The starting design is an antibody Fv set against a mostly helical patch of a DUF262 domain-containing protein from Cyanophyceae. The target sequence may be just one domain of that protein. All structures and outcomes here come from a prediction model, and real binding may differ.

Target: MNLQSDKIKQQELIETDIQEGRKKVDYNTVEYPLEFFIEQISQKQIDDELNWDTRQQSYFIESLLMGLPVLNIVIDSNENIIDGKQKLYTTINFVNGHLKLENLNKLSTLNGFHFQDLLLSRQRKFKRMTVRTIVLSPSSDASYWLNYQS

Starting design: VH: EVQLVESGPALVKPTQTLTLTCSFSGFSLSSSYIDISWIRQPPGKALEWLALIDGSPYSTYITYSSSLKTRLTISKDTSKSQVVLTMTNMDPVDTATYYCARNQGDDDSIDDYFDLWGRGTLVTVSS VL: QPVLTQPPSASGTPGQRVTISCSGSSSDTRIFGVSWYQQVPGTAPKLLIYGDDKRASGVPDRFSGSKSATSASLAISGLQSEDEADYYCAAEVIIDKPALVFGGGTKLTVL

Folding the sequences together gives this model.
Amino acid sequence: MNLQSDKIKQQELIETDIQEGRKKVDYNTVEYPLEFFIEQISQKQIDDELNWDTRQQSYFIESLLMGLPVLNIVIDSNENIIDGKQKLYTTINFVNGHLKLENLNKLSTLNGFHFQDLLLSRQRKFKRMTVRTIVLSPSSDASYWLNYQS
Amino acid sequence: EVQLVESGPALVKPTQTLTLTCSFSGFSLSSSYIDISWIRQPPGKALEWLALIDGSPYSTYITYSSSLKTRLTISKDTSKSQVVLTMTNMDPVDTATYYCARNQGDDDSIDDYFDLWGRGTLVTVSS
Amino acid sequence: QPVLTQPPSASGTPGQRVTISCSGSSSDTRIFGVSWYQQVPGTAPKLLIYGDDKRASGVPDRFSGSKSATSASLAISGLQSEDEADYYCAAEVIIDKPALVFGGGTKLTVL
Repeated sequence: MNLQSDKIKQQELIETDIQEGRKKVDYNTVEYPLEFFIEQISQKQIDDELNWDTRQQSYFIESLLMGLPVLNIVIDSNENIIDGKQKLYTTINFVNGHLKLENLNKLSTLNGFHFQDLLLSRQRKFKRMTVRTIVLSPSSDASYWLNYQS
Repeated sequence: EVQLVESGPALVKPTQTLTLTCSFSGFSLSSSYIDISWIRQPPGKALEWLALIDGSPYSTYITYSSSLKTRLTISKDTSKSQVVLTMTNMDPVDTATYYCARNQGDDDSIDDYFDLWGRGTLVTVSS
Repeated sequence: QPVLTQPPSASGTPGQRVTISCSGSSSDTRIFGVSWYQQVPGTAPKLLIYGDDKRASGVPDRFSGSKSATSASLAISGLQSEDEADYYCAAEVIIDKPALVFGGGTKLTVL
């Protein structure tokens, strides 16, 4: 009797902890077109905060041009980027013409070229790609997300 | 049902600014890979592409003919189903029939083509 | 000088096959995504061919397109009197930077 009552109370505490934990990481998923971010992020922000070298940037752009679904980010309720900043900033840096592609293996013909050297139709289609975005609720603790995507 | 209609002045004086409106029906500009171009044709001469504007609801991709870029402005109002072209400093050599046309392509190809054309509007620039 | 060069005129008799070429202004000009348009005088252009060789909806099988790296061709087989029109190619071309251009046009006469 008392042992069953104690177990039931412990099960209630466990569920309460789970529910409180889940509130700390509450989120929604939204798909934004890349153009949404291009209009909001300045080249100065990119220059100040982009840490990938040209080769890392080029490999990521190669993946995007091949159609791999690698551009995903996490933002908070104020639209601050919590995770995926290097991916997004690299993408915009390329669109702005500030990345000369190098060391590409799969699309090696692109080595030495900029975004503006792509066909106009390819430029339009590139800028219309979607960015899978996790939007944190105001109650979410961003620290849980910093290591989510490594 | 699906159509484009150009409207604007038939006569413009030299140095004036031309404003043309493309009104469309039966489709949405914000659909994937649908863009609007302006193309002109001087009497008895070839077609000349002028400008393109995309259907993005958040931002606008715009491309102009390099030779006319400083004179052209293109804009859209998706709520009114309209695209507007403005061309400054008109000259008698700009006398032409002006068309709006729909560009269409798919996700995996670079194939752009003009699958839908308006009837055109003749603009005469008279000195 | 148009960036895409077409012969200014072409002719044929009913039942014949006619080809109209579209090429870059130099041997180094590459063309991409070729489309072809028919324009009857006094009317708007009408799409015939897109994506180098695909016929638009409602276009008869006697119209066909082909492309190499630097040139394209429209073929009209079984020529008919109603085929008398102006024909334009369009493509993205690369000279210095990519550009979207029309060819100079070809006036086709049916004799």

Binder residues carry H: (heavy chain) or L: (light chain), and target residues have no prefix. Numbering is sequential along each chain.

The heavy chain faces a basic stretch of the target, where H:Asp35, H:Asp54 and H:Asp112 form salt bridges with Arg124 or Arg128. CDR-H2 also reaches a second segment, from Pro33 to Glu39, and CDR-H3 lies along Ser121, Arg122 and Lys125. The light chain gathers around Leu119.

## Design 1: L:Ile95

The model says that mutating L:isoleucine 95 to valine leaves the interface about as strong as at the start. Neither side chain makes steady target contact from this CDR-L3 position, so trimming it probably matters little. The starting design remains the running best.

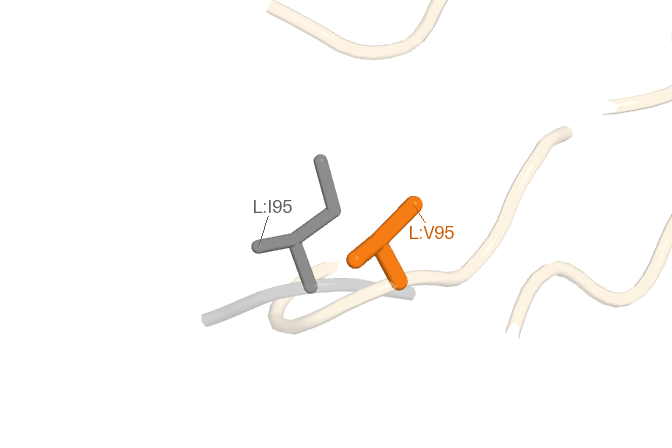
L:isoleucine 95 to valine, with the old side chain gray and the new one orange; target residues, blue in the close-ups, are too distant to appear here. Only one of the repeated predictions is pictured each time, with dashes for its possible hydrogen bonds; the discussion ignores those that don't recur across predictions.

## Design 2: H:Ser109

Introducing H:serine 109 to proline raises the predicted affinity. The serine makes a backbone hydrogen bond to Lys125, while the proline has no steady contact. However, H:Gly105 now bonds to Lys125 through the backbone, H:Asp107 gains a salt bridge with Arg122, and H:Tyr33 packs against Arg128, although H:Ser59 loses its hydrogen bond to Glu35. Proline restricts the backbone and may hold CDR-H3 in a more useful shape. This becomes the running best.

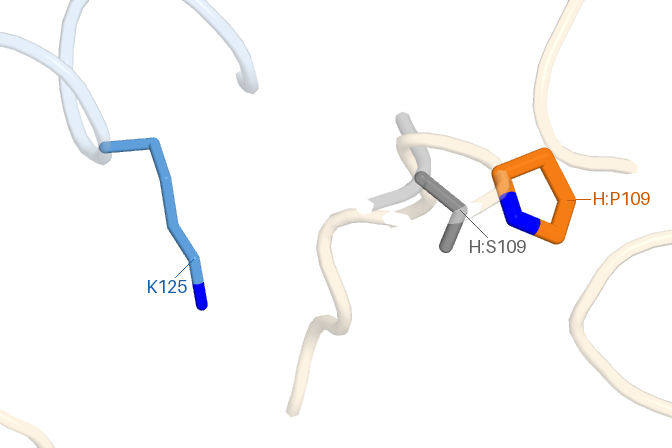
H:serine 109 to proline, shown with target Lys125.

## Design 3: H:Gly105

Next is H:glycine 105 to leucine, predicted to be tighter than the running best. The backbone hydrogen bond to Lys125 gives way to packing against Ser121, Arg124 and Lys125. Arginine and lysine have long hydrocarbon stems beneath their charges, and leucine plausibly covers surface there that glycine cannot. H:Ser59 also gains a backbone hydrogen bond to Lys127. The leucine is carried forward with H:Pro109.

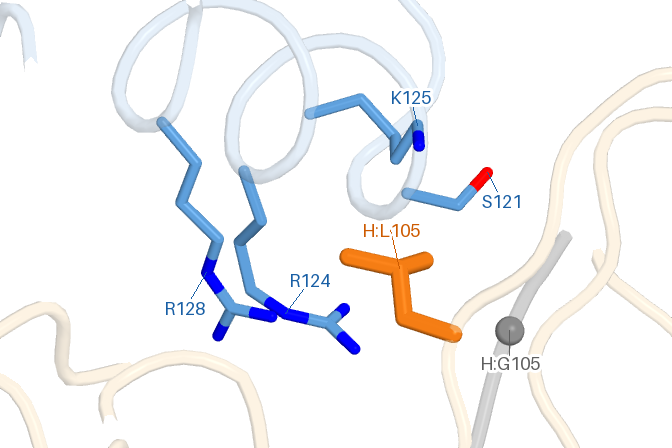
H:glycine 105 to leucine, with target Ser121, Arg124, Lys125 and Arg128.

## Design 4: L:Glu92

With L:glutamate 92 to asparagine in place, the binder is predicted to fall far below the running best. This CDR-L3 glutamate packs against Leu119 and Leu120 and hydrogen-bonds to Ser121 and to the backbone of Leu120 and Ser121. Asparagine keeps only a hydrogen bond to Ser121. Shorter and neutral, it seems unable to replace a carboxylate reaching the target's backbone. Glutamate stays.

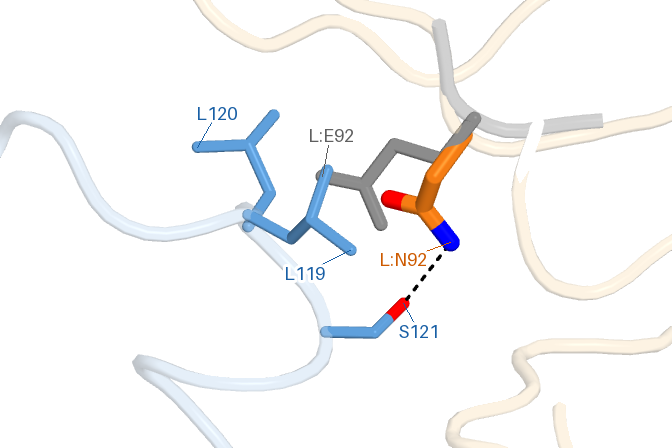
L:glutamate 92 to asparagine, beside target Leu119, Leu120 and Ser121.

## Design 5: H:Asp112

According to the model, H:aspartate 112 to serine weakens the interface. The salt bridge from CDR-H3 to Arg124 becomes a hydrogen bond, and H:Asn103 adds another to the same arginine. Neutral partners apparently do not make up for the lost charge pairing, and the mutation is dropped.

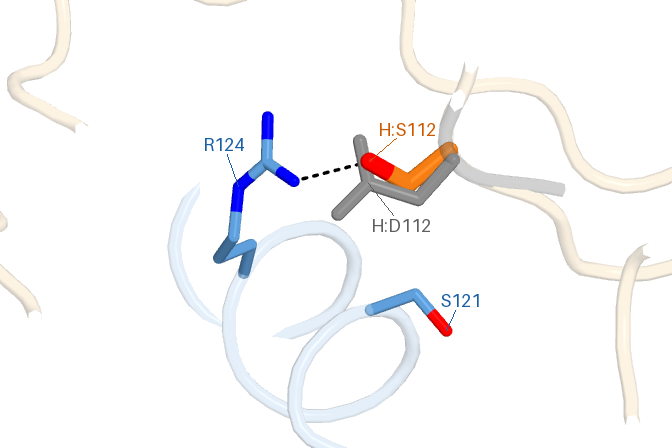
H:aspartate 112 to serine, with target Ser121 and Arg124.

## Design 6: H:Ser59

Changing H:serine 59 to aspartate raises the computed affinity. In the running best, this CDR-H2 serine packs against Glu35 and Ile38 and makes a backbone hydrogen bond to Lys127. Aspartate gives up the Glu35 contact, keeps the others and adds a salt bridge with Lys127, which likely explains the gain. It joins H:Leu105 and H:Pro109 in the new running best.

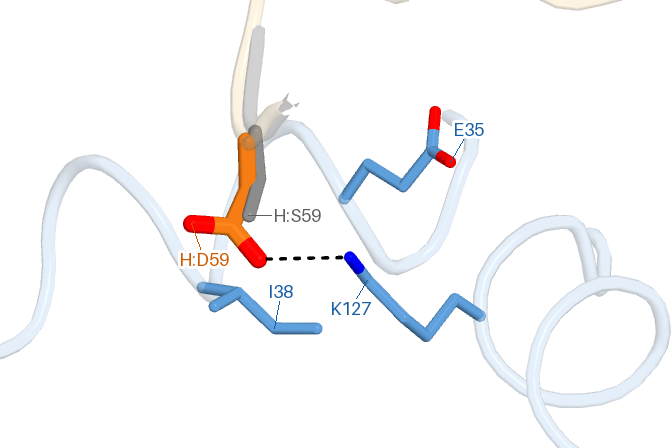
H:serine 59 to aspartate, among target Glu35, Ile38 and Lys127.

## Design 7: H:Ile110

H:isoleucine 110 to aspartate is probably indistinguishable from the running best in predicted binding. Isoleucine rests on Ser121 and Arg122, whereas aspartate only grazes Lys125. H:Asp111 gains a salt bridge with Lys125 as H:Asp107 loses its own with Arg122, so the acidic loop seems to trade partners without net benefit. Isoleucine stays.

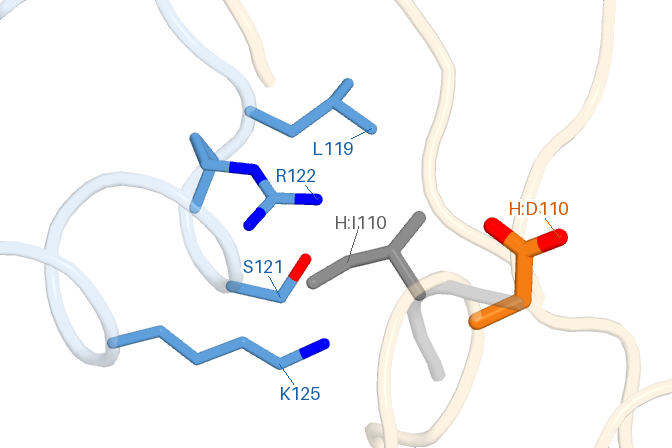
H:isoleucine 110 to aspartate, near target Leu119, Ser121, Arg122 and Lys125.

## Design 8: H:Asp59

With H:aspartate 59 mutated to lysine, the modelled binder underperforms the running best. The Ile38 packing and both interactions with Lys127 disappear, leaving a glancing contact with Glu39. A positive side chain cannot pair with Lys127 and may be repelled by it. Aspartate is retained.

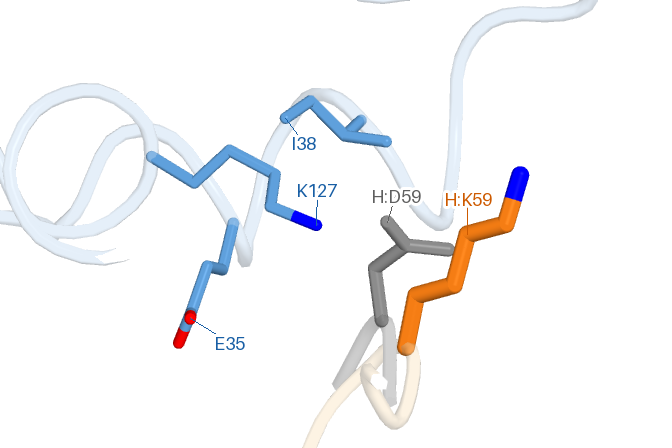
H:aspartate 59 to lysine, with target Glu35, Ile38 and Lys127.

## Design 9: H:Gln104

The model says H:glutamine 104 to tyrosine leaves the interface about as strong. Neither residue touches the target steadily, so the ring adds no packing despite sitting in CDR-H3. Nearby, H:Asp107 switches its salt bridge from Arg122 to Lys125. The running best is unchanged.

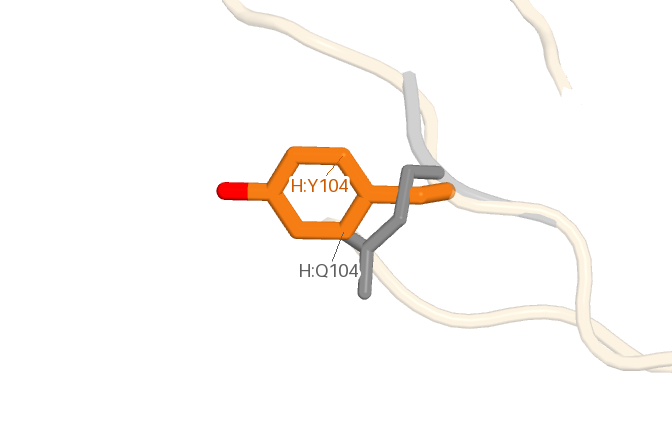
H:glutamine 104 to tyrosine, with no target residue near enough to draw.

## Design 10: H:Leu105

Introducing H:leucine 105 to tryptophan lowers the predicted affinity. Tryptophan packs against Arg124 and Arg128 but leaves Ser121 and Lys125, and H:Asp107 loses its salt bridge with Arg122. As leucine also outperforms glycine, the site seems to suit a medium-sized hydrophobic group, with the large ring fitting less well. Leucine stays.

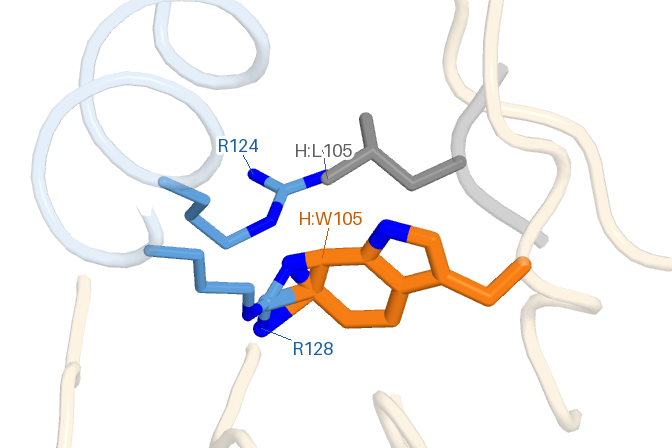
H:leucine 105 to tryptophan by target Arg124 and Arg128, with the old binder laid onto the new pose.

## Design 11: H:Asp54

H:aspartate 54 to glutamate comes out far looser than the running best in the prediction. Both acids form a salt bridge with Arg128 and sit near the like charge of Glu35, so their own contacts explain little. Further along CDR-H2, H:Tyr58 loses Glu39, and H:Asp59 loses Ile38 and its backbone hydrogen bond to Lys127. The extra methylene may push the loop out of position. The mutation is dropped.

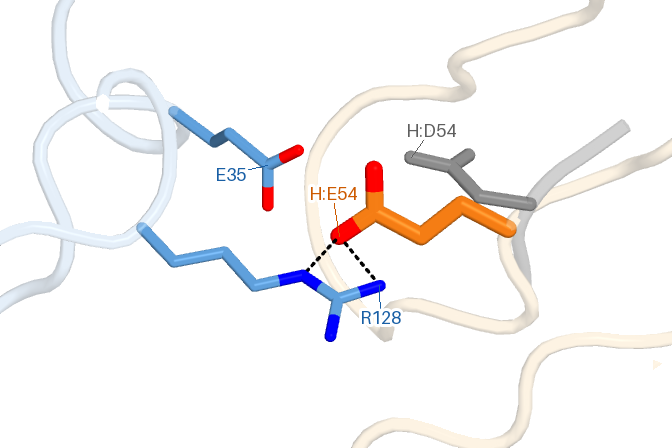
H:aspartate 54 to glutamate, with target Glu35 and Arg128.

## Design 12: H:Asp59

With H:aspartate 59 changed to methionine, the binder is expected to bind less well than the running best. Methionine still packs against Ile38 but makes neither the salt bridge nor the backbone hydrogen bond to Lys127. Hydrophobic contact alone appears insufficient here, so aspartate stays.

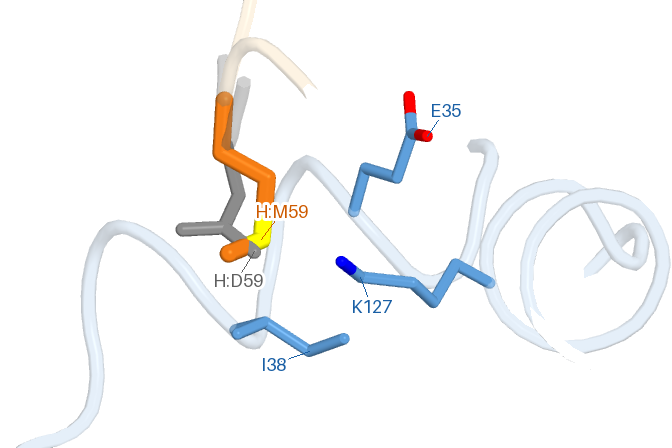
H:aspartate 59 to methionine, beside target Glu35, Ile38 and Lys127.

## Design 13: H:Tyr58

In the model, H:tyrosine 58 to asparagine greatly weakens the interface. The CDR-H2 tyrosine lies across Pro33, Glu35, Phe36 and Glu39, while asparagine reaches only Glu35 and Phe36. A broad aromatic ring suits proline and phenylalanine surfaces, which a small polar amide probably covers poorly. Tyrosine is retained.

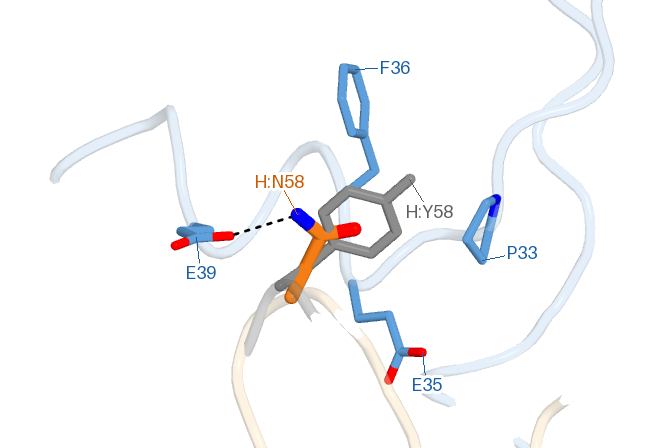
H:tyrosine 58 to asparagine, against target Pro33, Glu35, Phe36 and Glu39.

## Design 14: L:Phe32

Introducing L:phenylalanine 32 to valine keeps the predicted affinity about the same. Both side chains pack against Leu119 from CDR-L1, suggesting that a smaller hydrophobic group is enough for this contact. The running best keeps phenylalanine.

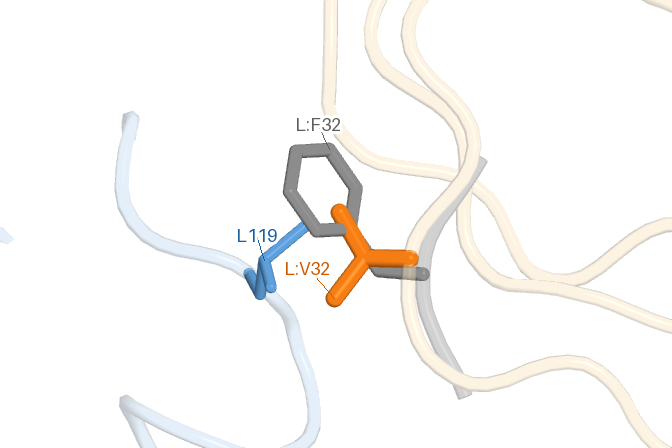
L:phenylalanine 32 to valine, next to target Leu119.

## Design 15: H:Asp59

H:aspartate 59 to glycine is predicted to be looser than the running best. Glycine loses Ile38 and Lys127 and only brushes Glu39. H:Asp54 also loses its salt bridge with Arg128, and H:Tyr58 its packing on Glu39. Besides removing the charge, glycine may make CDR-H2 too flexible. It is not carried forward.

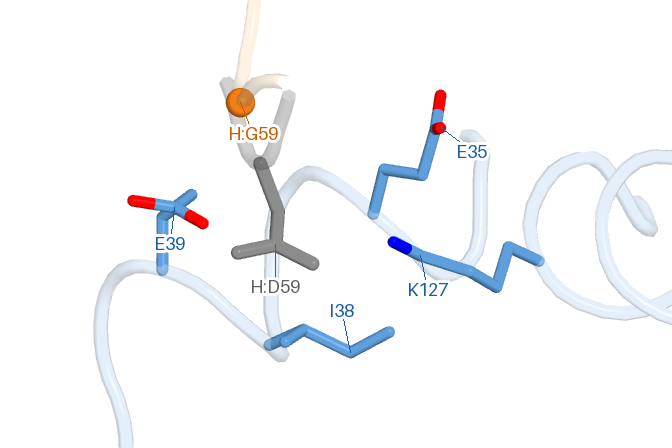
H:aspartate 59 to glycine, with target Glu35, Ile38, Glu39 and Lys127.

## Design 16: H:Tyr61

With H:tyrosine 61 to methionine in place, the modelled binder underperforms the running best. Methionine preserves the packing against Gln123 and Arg124 but lacks tyrosine's hydrogen bond to Gln123. The salt bridge between H:Asp54 and Arg128 also goes. Both the hydroxyl and the rigid ring may help seat CDR-H2, and tyrosine stays.

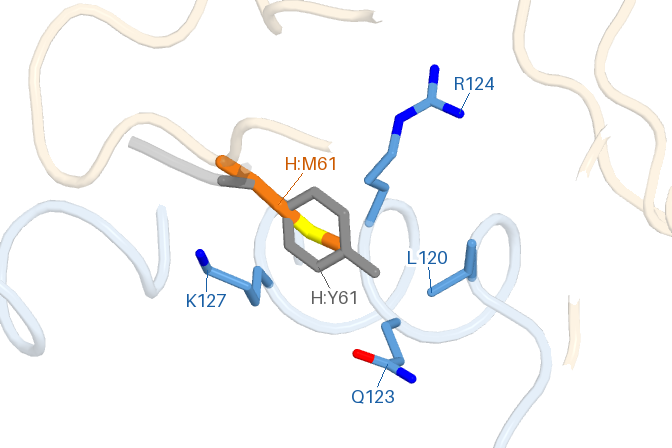
H:tyrosine 61 to methionine, near target Leu120, Gln123, Arg124 and Lys127.

## Design 17: L:Ile94

The model says L:isoleucine 94 to lysine leaves the interface roughly as strong. This CDR-L3 position exchanges packing on Leu119 for packing on Asp117, without forming a salt bridge. Other light-chain residues still cover Leu119, which may explain the tolerance. The running best is unchanged.

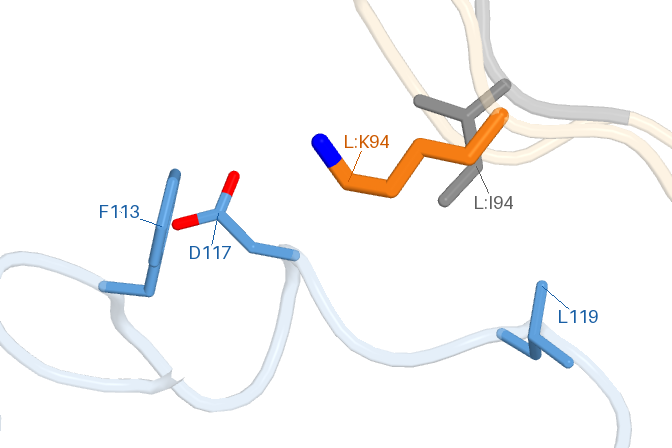
L:isoleucine 94 to lysine, with target Phe113, Asp117 and Leu119.

## The final design

The overall best is design 6, which combines H:serine 109 to proline, H:glycine 105 to leucine and H:serine 59 to aspartate. It is predicted to bind far better than the starting design, and the model is confident in its interface.

Final design: VH: EVQLVESGPALVKPTQTLTLTCSFSGFSLSSSYIDISWIRQPPGKALEWLALIDGSPYDTYITYSSSLKTRLTISKDTSKSQVVLTMTNMDPVDTATYYCARNQLDDDPIDDYFDLWGRGTLVTVSS VL: QPVLTQPPSASGTPGQRVTISCSGSSSDTRIFGVSWYQQVPGTAPKLLIYGDDKRASGVPDRFSGSKSATSASLAISGLQSEDEADYYCAAEVIIDKPALVFGGGTKLTVL

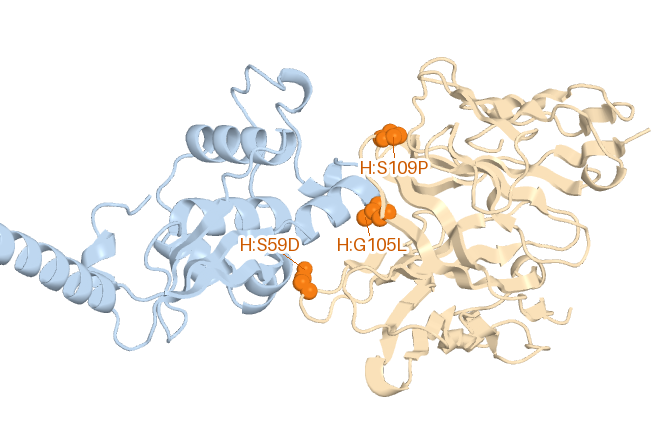
The whole final complex, with the target pale blue, the binder pale orange and the side chains that differ from the start as orange spheres.

## What the target wants

The predictions favor well-placed acids facing the target's basic helix: H:Asp112 at Arg124, H:Asp54 at Arg128 and H:Asp59 at Lys127. H:Asp35 also pairs with both arginines, though it is never varied. Reach appears to matter alongside charge, with the short aspartate preferred at H:54 and the long glutamate at L:92, where it meets the backbone of Leu120 and Ser121.

For packing, they favor tyrosine at H:58 over Pro33 and Phe36, tyrosine at H:61 against Gln123 and Arg124, and leucine at H:105 along Arg124 and Lys125. Proline at H:109 appears to help indirectly, through loop shape. The mutations tried at H:104, H:110, L:32, L:94 and L:95 make little predicted difference.

The largest predicted losses come from lengthening H:Asp54 or putting asparagine in place of H:Tyr58 or L:Glu92. The predictions also advise against lysine, methionine or glycine at H:59, methionine at H:61, tryptophan at H:105 and serine at H:112.